# Side-chain swaps in a minibinder for a Variovorax paradoxus DUF2635 protein

The target was a DUF2635 domain-containing protein from Variovorax paradoxus, possibly a single domain of it. Its site comprised a stretch of strands, nearby loops and a charged helical patch. All structures and binding effects described here were computed, not measured.

Target sequence: MKRIFIKPTLLVIDGETLVRKVRKPVGGHLAADGEEVNLDTYWQRRLNDKEVEVVPQATSSASPATTARVAK

Starting binder, 90 residues: MNNKEKYYLMYLENIDKDEPLIMIDVTEEDIREIVKLFKKIKKEYEKQGITVILQLEEFDSEEERDEYADEFKNVAKYKKKDVYEYLKKQ

Predicted complex (target, then binder):
Amino acid sequence: MKRIFIKPTLLVIDGETLVRKVRKPVGGHLAADGEEVNLDTYWQRRLNDKEVEVVPQATSSASPATTARVAK
Amino acid sequence: MNNKEKYYLMYLENIDKDEPLIMIDVTEEDIREIVKLFKKIKKEYEKQGITVILQLEEFDSEEERDEYADEFKNVAKYKKKDVYEYLKKQ
């Protein structure tokens, strides 16, 4: 299963930026700064509809989990 | 123009509480109108020391939208005309 890092796409209408709320199947909403998810049919549809976007990260072949070892 | 049907809820949310203050059942056409009204609504809340944001959530079906909206029992659910009445009260 492919993992991708995505965030909600900003929507601008009449010069006003709206915050998109994107639900997660497990409950809650996708973090505004983005988070890693498994690319499945649900998230592919969100991408196709431009509700979310892939965050341009330095995530080539390097593991994102290694860089996410935060003190939390 | 698009052949995908989408269903919408808009939320006026107090940024500090991370909860909707007002939930608005809108059509795609109504979204622009609500955004225009939001500028005035935002100023009214700022007078009370409340910072608000306007959020949009899209659903693939009417059932999903209605089920989600029902989770918010304590949030005022407005239609477009109710927003106009809110502004007139201000």

In the starting model, the binder's third strand paired with the target backbone at Val19 and Lys21. Its first helix lay against target Ile13, Glu16 and Leu18, while binder Lys6 and Asp60 formed salt bridges with the helical patch. Each mutant was built on the running best, initially this design.

## V35F, K39Y, F59E and Y68N

This mutant seemed to bind far less strongly than the running best in the prediction, which yielded no reliable complex. Binder Val35 had nestled against target Ile13, Glu16 and Leu18, Phe59 against Arg23, and Tyr68 against His29. Crowding by Phe35 or loss of the two rings may have been responsible.

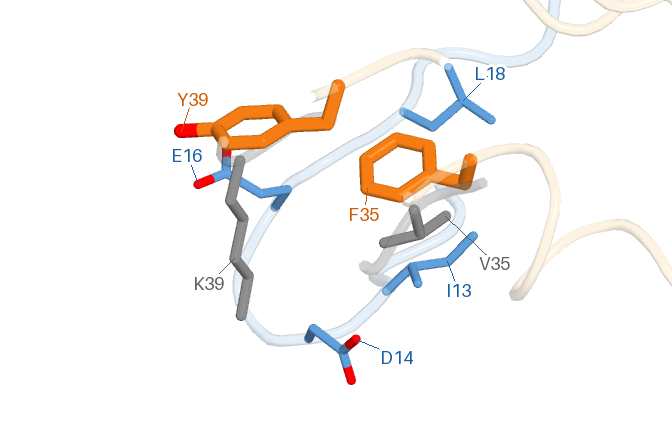
V35F and K39Y near target Ile13, Asp14, Glu16 and Leu18, with old side chains gray, new ones orange and target residues blue. Only one of the repeated predictions is pictured each time, with dashes for its possible hydrogen bonds; the description keeps to bonds found in a majority of the models.

## K6Y, L54F and F59Y

Predicted binding was much looser with these swaps, and again no dependable arrangement emerged. Binder Lys6 had formed salt bridges with target Asp49 and Glu51, which an uncharged tyrosine cannot do. Its effect could not be separated from those of the two strand swaps.

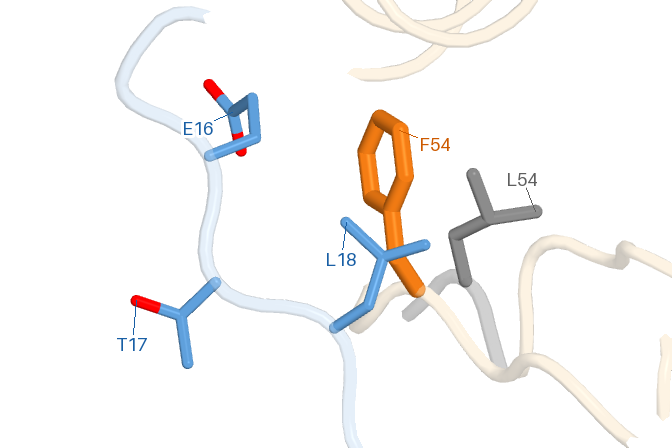
L54F near target Glu16, Thr17 and Leu18.

## M1N

In terms of predicted binding, M1N was an improvement and became the running best. Neither residue at the binder's terminus held a steady contact. Binder Leu54 gained packing against target Glu16, and Leu56 against Leu11, but how the swap caused this was unclear.

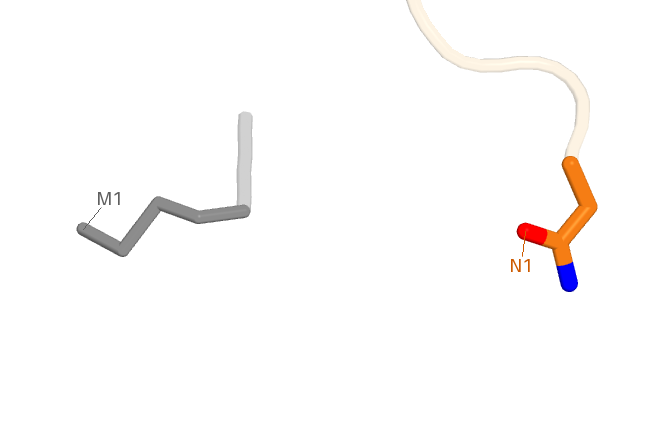
M1N, with the old binder laid onto the new pose and no target residue close enough to draw.

## E44I, Q55E and K80L

This mutant was judged neutral for predicted binding and was not kept. Binder Glu55 lay against target Val19 and Lys21 as glutamine had, and the other two positions stayed off the interface. Contacts from binder Lys36 and Lys39 to target Asp14 disappeared without evident net cost.

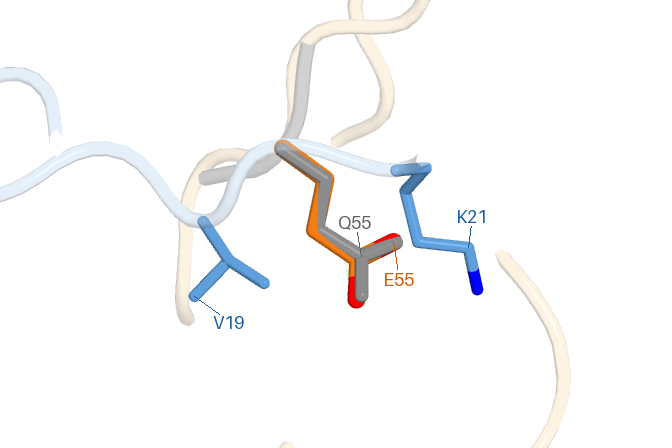
Q55E beside target Val19 and Lys21.

## I24V, L54F and E58S

With these swaps in place, the modelled binder outbound the running best, and all three were carried forward. Binder Phe54 kept leucine's packing on target Glu16 and Leu18 and its backbone bond to Val19. Ser58 traded a salt bridge with target Arg20 for a hydrogen bond, removing a negative charge beside target Glu51. Val24 made no steady contact. Broader packing and reduced repulsion were both plausible contributors.

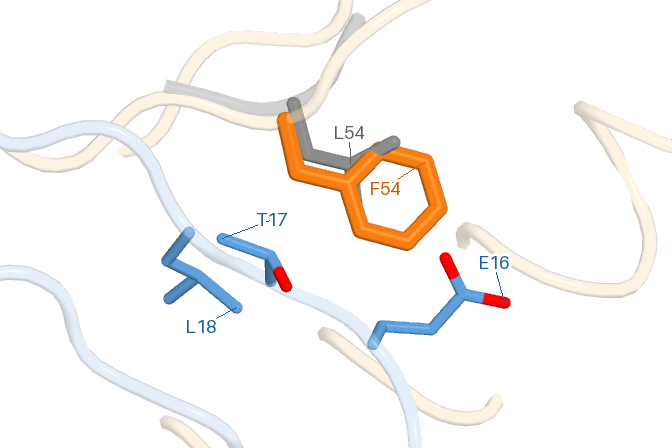
L54F alongside target Glu16, Thr17 and Leu18.

## K6N, V35L, K39I and Y68R

Predicted binding appeared far weaker for this mutant. Binder Asn6 lost the salt bridges to target Asp49 and Glu51, and Ile39 lost both bonds to Asp14. Leu35 reached only target Ile13. Arg68 replaced ring packing on target Arg23 and His29 with a positive charge near Lys21 and Arg23, a likely repulsion.

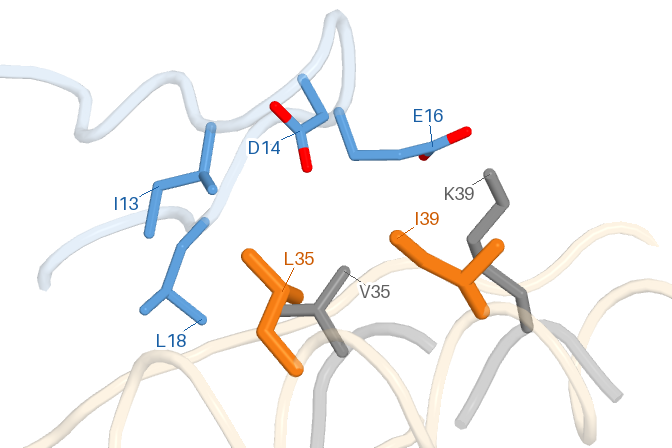
V35L and K39I near target Ile13, Asp14, Glu16 and Leu18.

## R32E, L56A and F59Y

This combination gave much looser computed binding. Binder Glu32 still touched target Ile13 but brought a negative charge near Asp14. Ala56 preserved the backbone pairing, and Tyr59, like phenylalanine, only grazed target Arg23. Repulsion or the smaller strand side chain may have mattered.

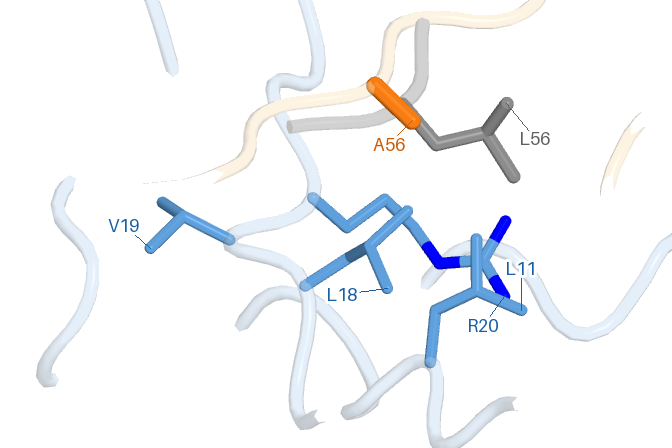
L56A near target Leu11, Leu18, Val19 and Arg20.

## K42G, F54L and E57N

In predicted binding, this mutant was a large step backward. Binder Gly42 lost a salt bridge to target Glu16, and Leu54 no longer covered that residue. Asn57 bonded to the backbone of target Lys21 but gave up glutamate's contacts with Arg23 and His29. Glycine may also have destabilized the helix.

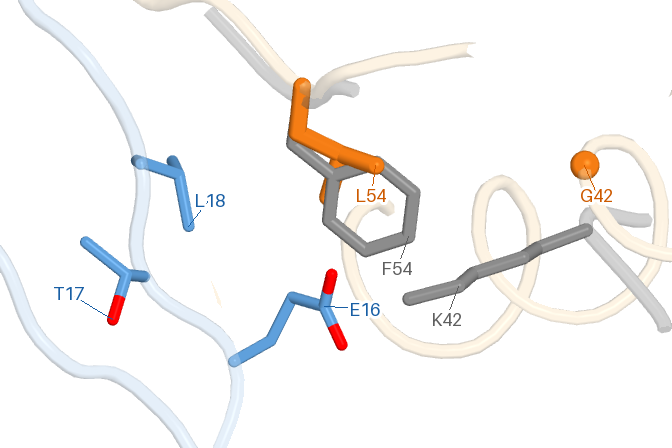
F54L and K42G near target Glu16, Thr17 and Leu18.

## F54N

F54N counted as a loss for predicted binding. Binder Asn54 retained the backbone bond and contact with target Leu18 but no longer reached Glu16, and binder Lys39 lost its salt bridge to Asp14. This single swap suggested that the large nonpolar ring was useful.

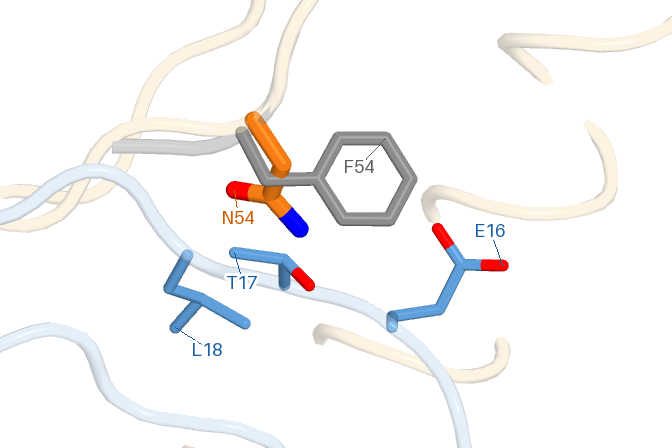
F54N beside target Glu16, Thr17 and Leu18.

## Y11R

With Y11R in place, the modelled binder matched the running best, which was retained. Binder Tyr11 had rested against target Lys21, whereas arginine only brushed it. That contact therefore seemed dispensable.

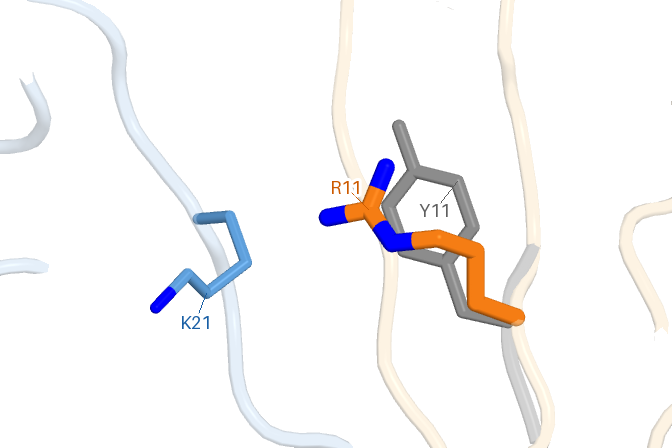
Y11R near target Lys21.

## K4Y, L12I and Q55E

This mutant seemed to bind about as strongly as the running best in the model and was not adopted. Binder positions 4 and 12 had no persistent target contact before or after. Glu55 leaned on target Lys21 as glutamine had, without forming a salt bridge.

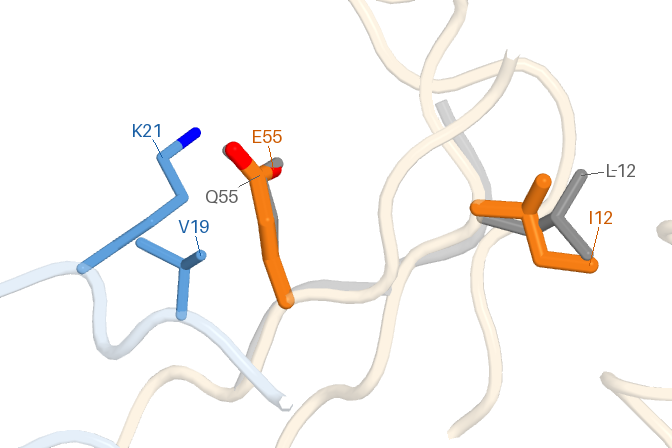
Q55E and L12I, with target Val19 and Lys21.

## R32M, K36D, K39Y and E57L

Binding was predicted to be much looser with this set. Binder Met32 kept contact with target Ile13, but Asp36 and Tyr39 abandoned Asp14, although the tyrosine hydrogen-bonded to Glu16. Leu57 lost target Arg23 and His29. Removing positive charge opposite an acidic patch probably contributed.

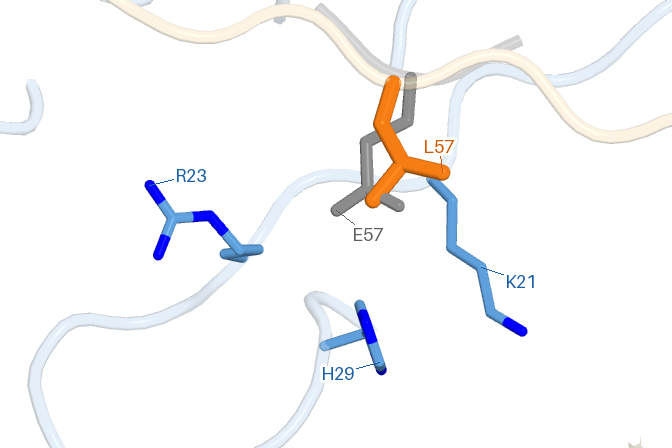
E57L near target Lys21, Arg23 and His29.

## Y11Q, L56E, S58H and D60Y

In terms of predicted binding, these swaps were a step backward. Binder Glu56 gained a salt bridge with target Arg20, His58 bonded to Glu51 instead of Arg20, and Gln11 only skimmed Lys21. Tyr60 hydrogen-bonded to target Arg46 and Asp49 but forfeited aspartate's salt bridges with Arg45 and Arg46. Binder Lys6 also lost its bridge to Glu51. The new bonds apparently did not compensate.

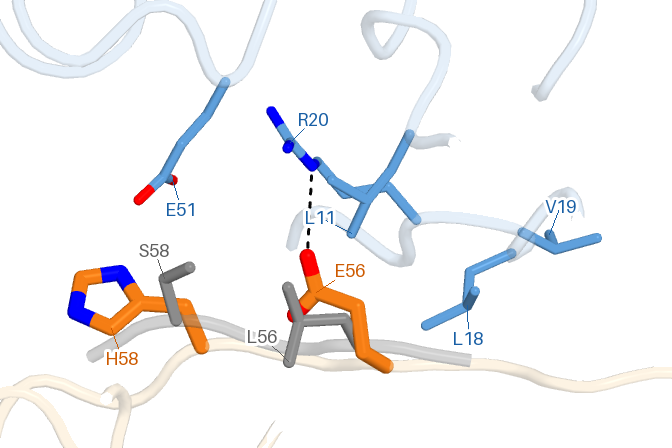
L56E and S58H near target Leu11, Leu18, Val19, Arg20 and Glu51.

## R32L, K39I, S58Y and Y68H

This mutant was rated a large loss for predicted binding. Binder Leu32 still met target Ile13, and Tyr58 exchanged the bond to Arg20 for bonds to Arg46 and Glu51. However, Ile39 could not bond to target Asp14, and His68 lost His29 and scarcely reached Arg23. Those losses may have outweighed the added bonds.

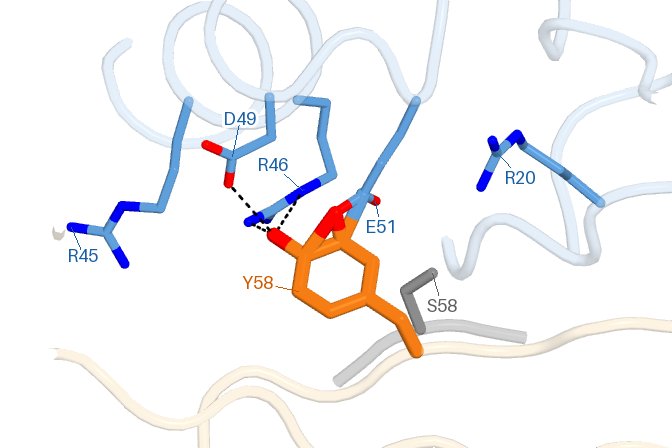
S58Y near target Arg20, Arg45, Arg46, Asp49 and Glu51.

## R32D, K39R and E57V

With these swaps, the binder was computed to underperform the running best. Binder Arg39 kept the backbone bond to target Asp14 but moved its salt bridge to Glu16, while Asp32 still touched Ile13. Val57 lost target Arg23 and His29, as asparagine and leucine had, pointing to a role for glutamate's length and polarity.

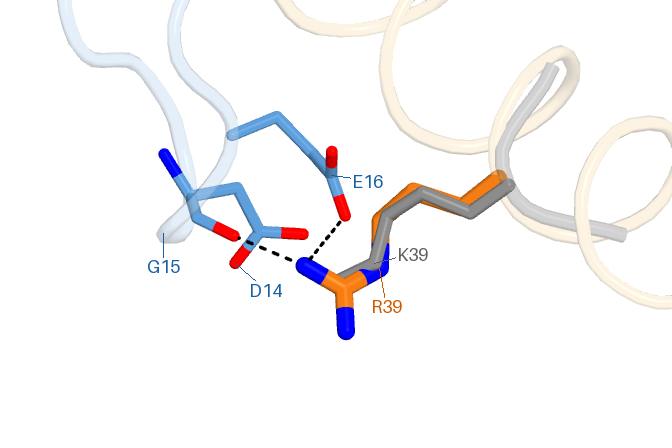
K39R beside target Asp14, Gly15 and Glu16.

## F54G

The F54G mutant seemed to bind less strongly in the prediction. The backbone bond to target Val19 survived, but packing on Glu16 and Leu18 vanished, as did contacts from binder Lys36 and Lys39 to Asp14. As with asparagine, the ring appeared to have supported the neighboring helix contacts too.

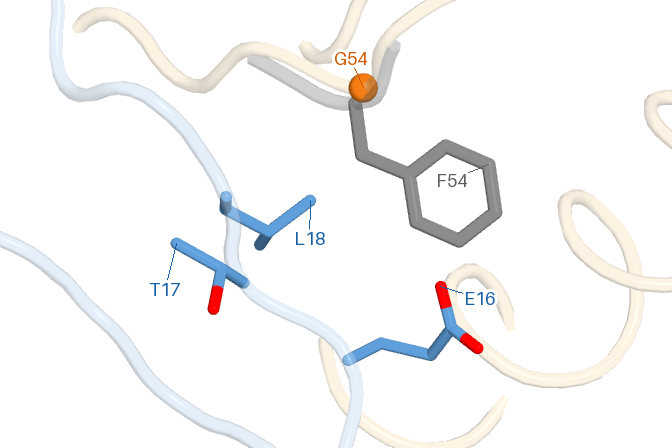
F54G near target Glu16, Thr17 and Leu18.

## V35L, L56F, S58G and F59L

Modelled binding was much looser for this combination. Binder Phe56 added packing on target Leu11, Leu18, Val19 and Arg20, while Leu35 and Leu59 changed little. Gly58 lost target Arg20 and Glu51, and binder Lys36 and Lys39 lost Asp14. The bulkier side chains may have displaced the helix, or glycine may have loosened the strand.

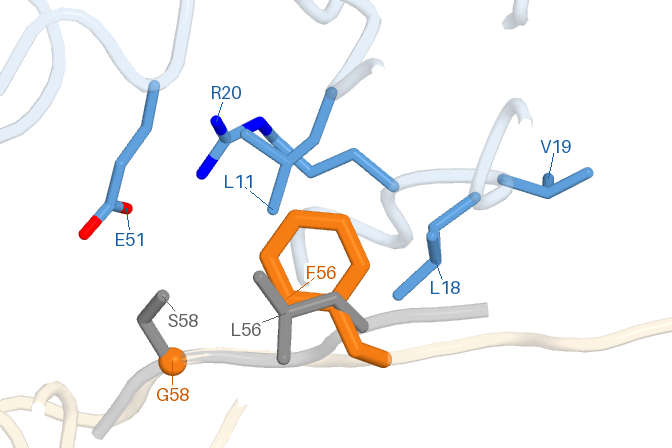
L56F and S58G near target Leu11, Leu18, Val19, Arg20 and Glu51.

## Q55E, Y78F, K79N and D82E

In predicted binding, this set was an improvement, and it became the running best. Binder Glu55 added contact with target Val19 to that with Lys21, while the other positions remained off the interface. Q55E had appeared in two neutral mutants, so the contacts did not readily explain the gain.

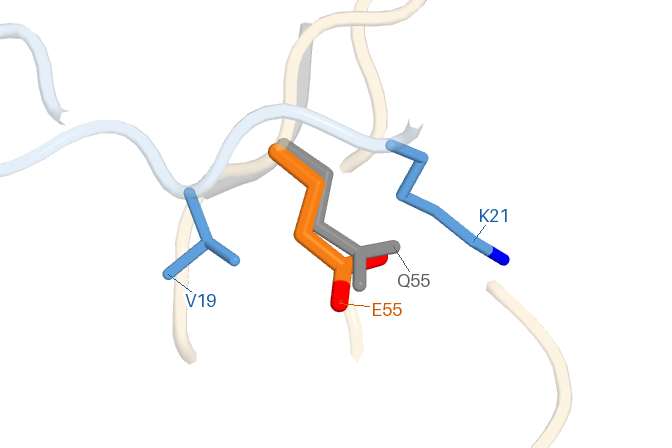
Q55E next to target Val19 and Lys21.

## T27P

T27P was judged neutral for predicted binding and was not kept. This binder loop position had no steady target contact with either residue and apparently tolerated proline's rigidity.

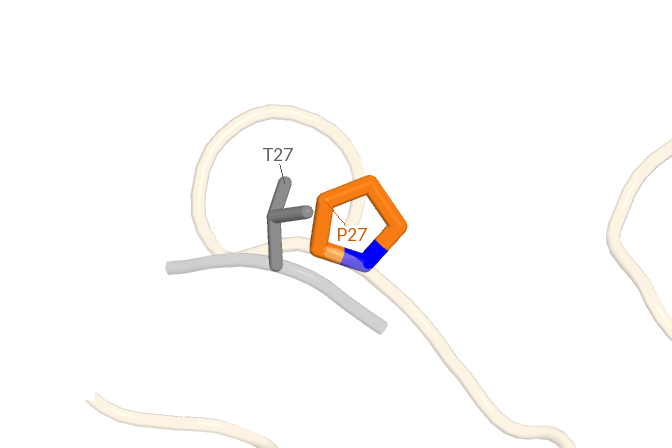
T27P, with no target residue near enough to draw.

## The best design

The best design carried M1N, I24V, L54F, Q55E, E58S, Y78F, K79N and D82E. It was predicted to bind far better than the start, with a confidently modelled interface.

Final sequence: NNNKEKYYLMYLENIDKDEPLIMVDVTEEDIREIVKLFKKIKKEYEKQGITVIFELESFDSEEERDEYADEFKNVAKFNKKEVYEYLKKQ

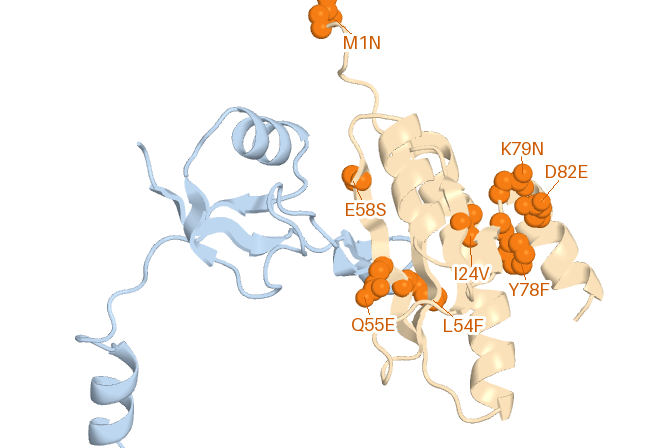
The final complex, with the target pale blue, the binder pale orange and side chains that differ from the start as orange spheres.

## What the predictions favor

The predictions favored a binder strand paired through positions 54 and 56 with target Val19 and Lys21. The best-supported preference was a large nonpolar ring at position 54, covering target Glu16 and Leu18, since asparagine and glycine each fared worse alone.

Other preferences were inferred from combined swaps. On the binder helix, they were a compact valine at 35 against target Ile13 and Leu18, and lysines at 36, 39 and 42 facing Asp14 and Glu16. On the strand, they were leucine at 56, glutamate at 57 reaching target Arg23 and His29, and a small uncharged polar residue at 58. Binder Lys6 suited target Asp49 and Glu51, and binder Asp60 suited Arg45 and Arg46.

The predictions disfavored mutants that placed acids opposite target Asp14, put a positive charge at binder position 68, introduced glycine at the interface, or traded existing salt bridges for aromatic contacts.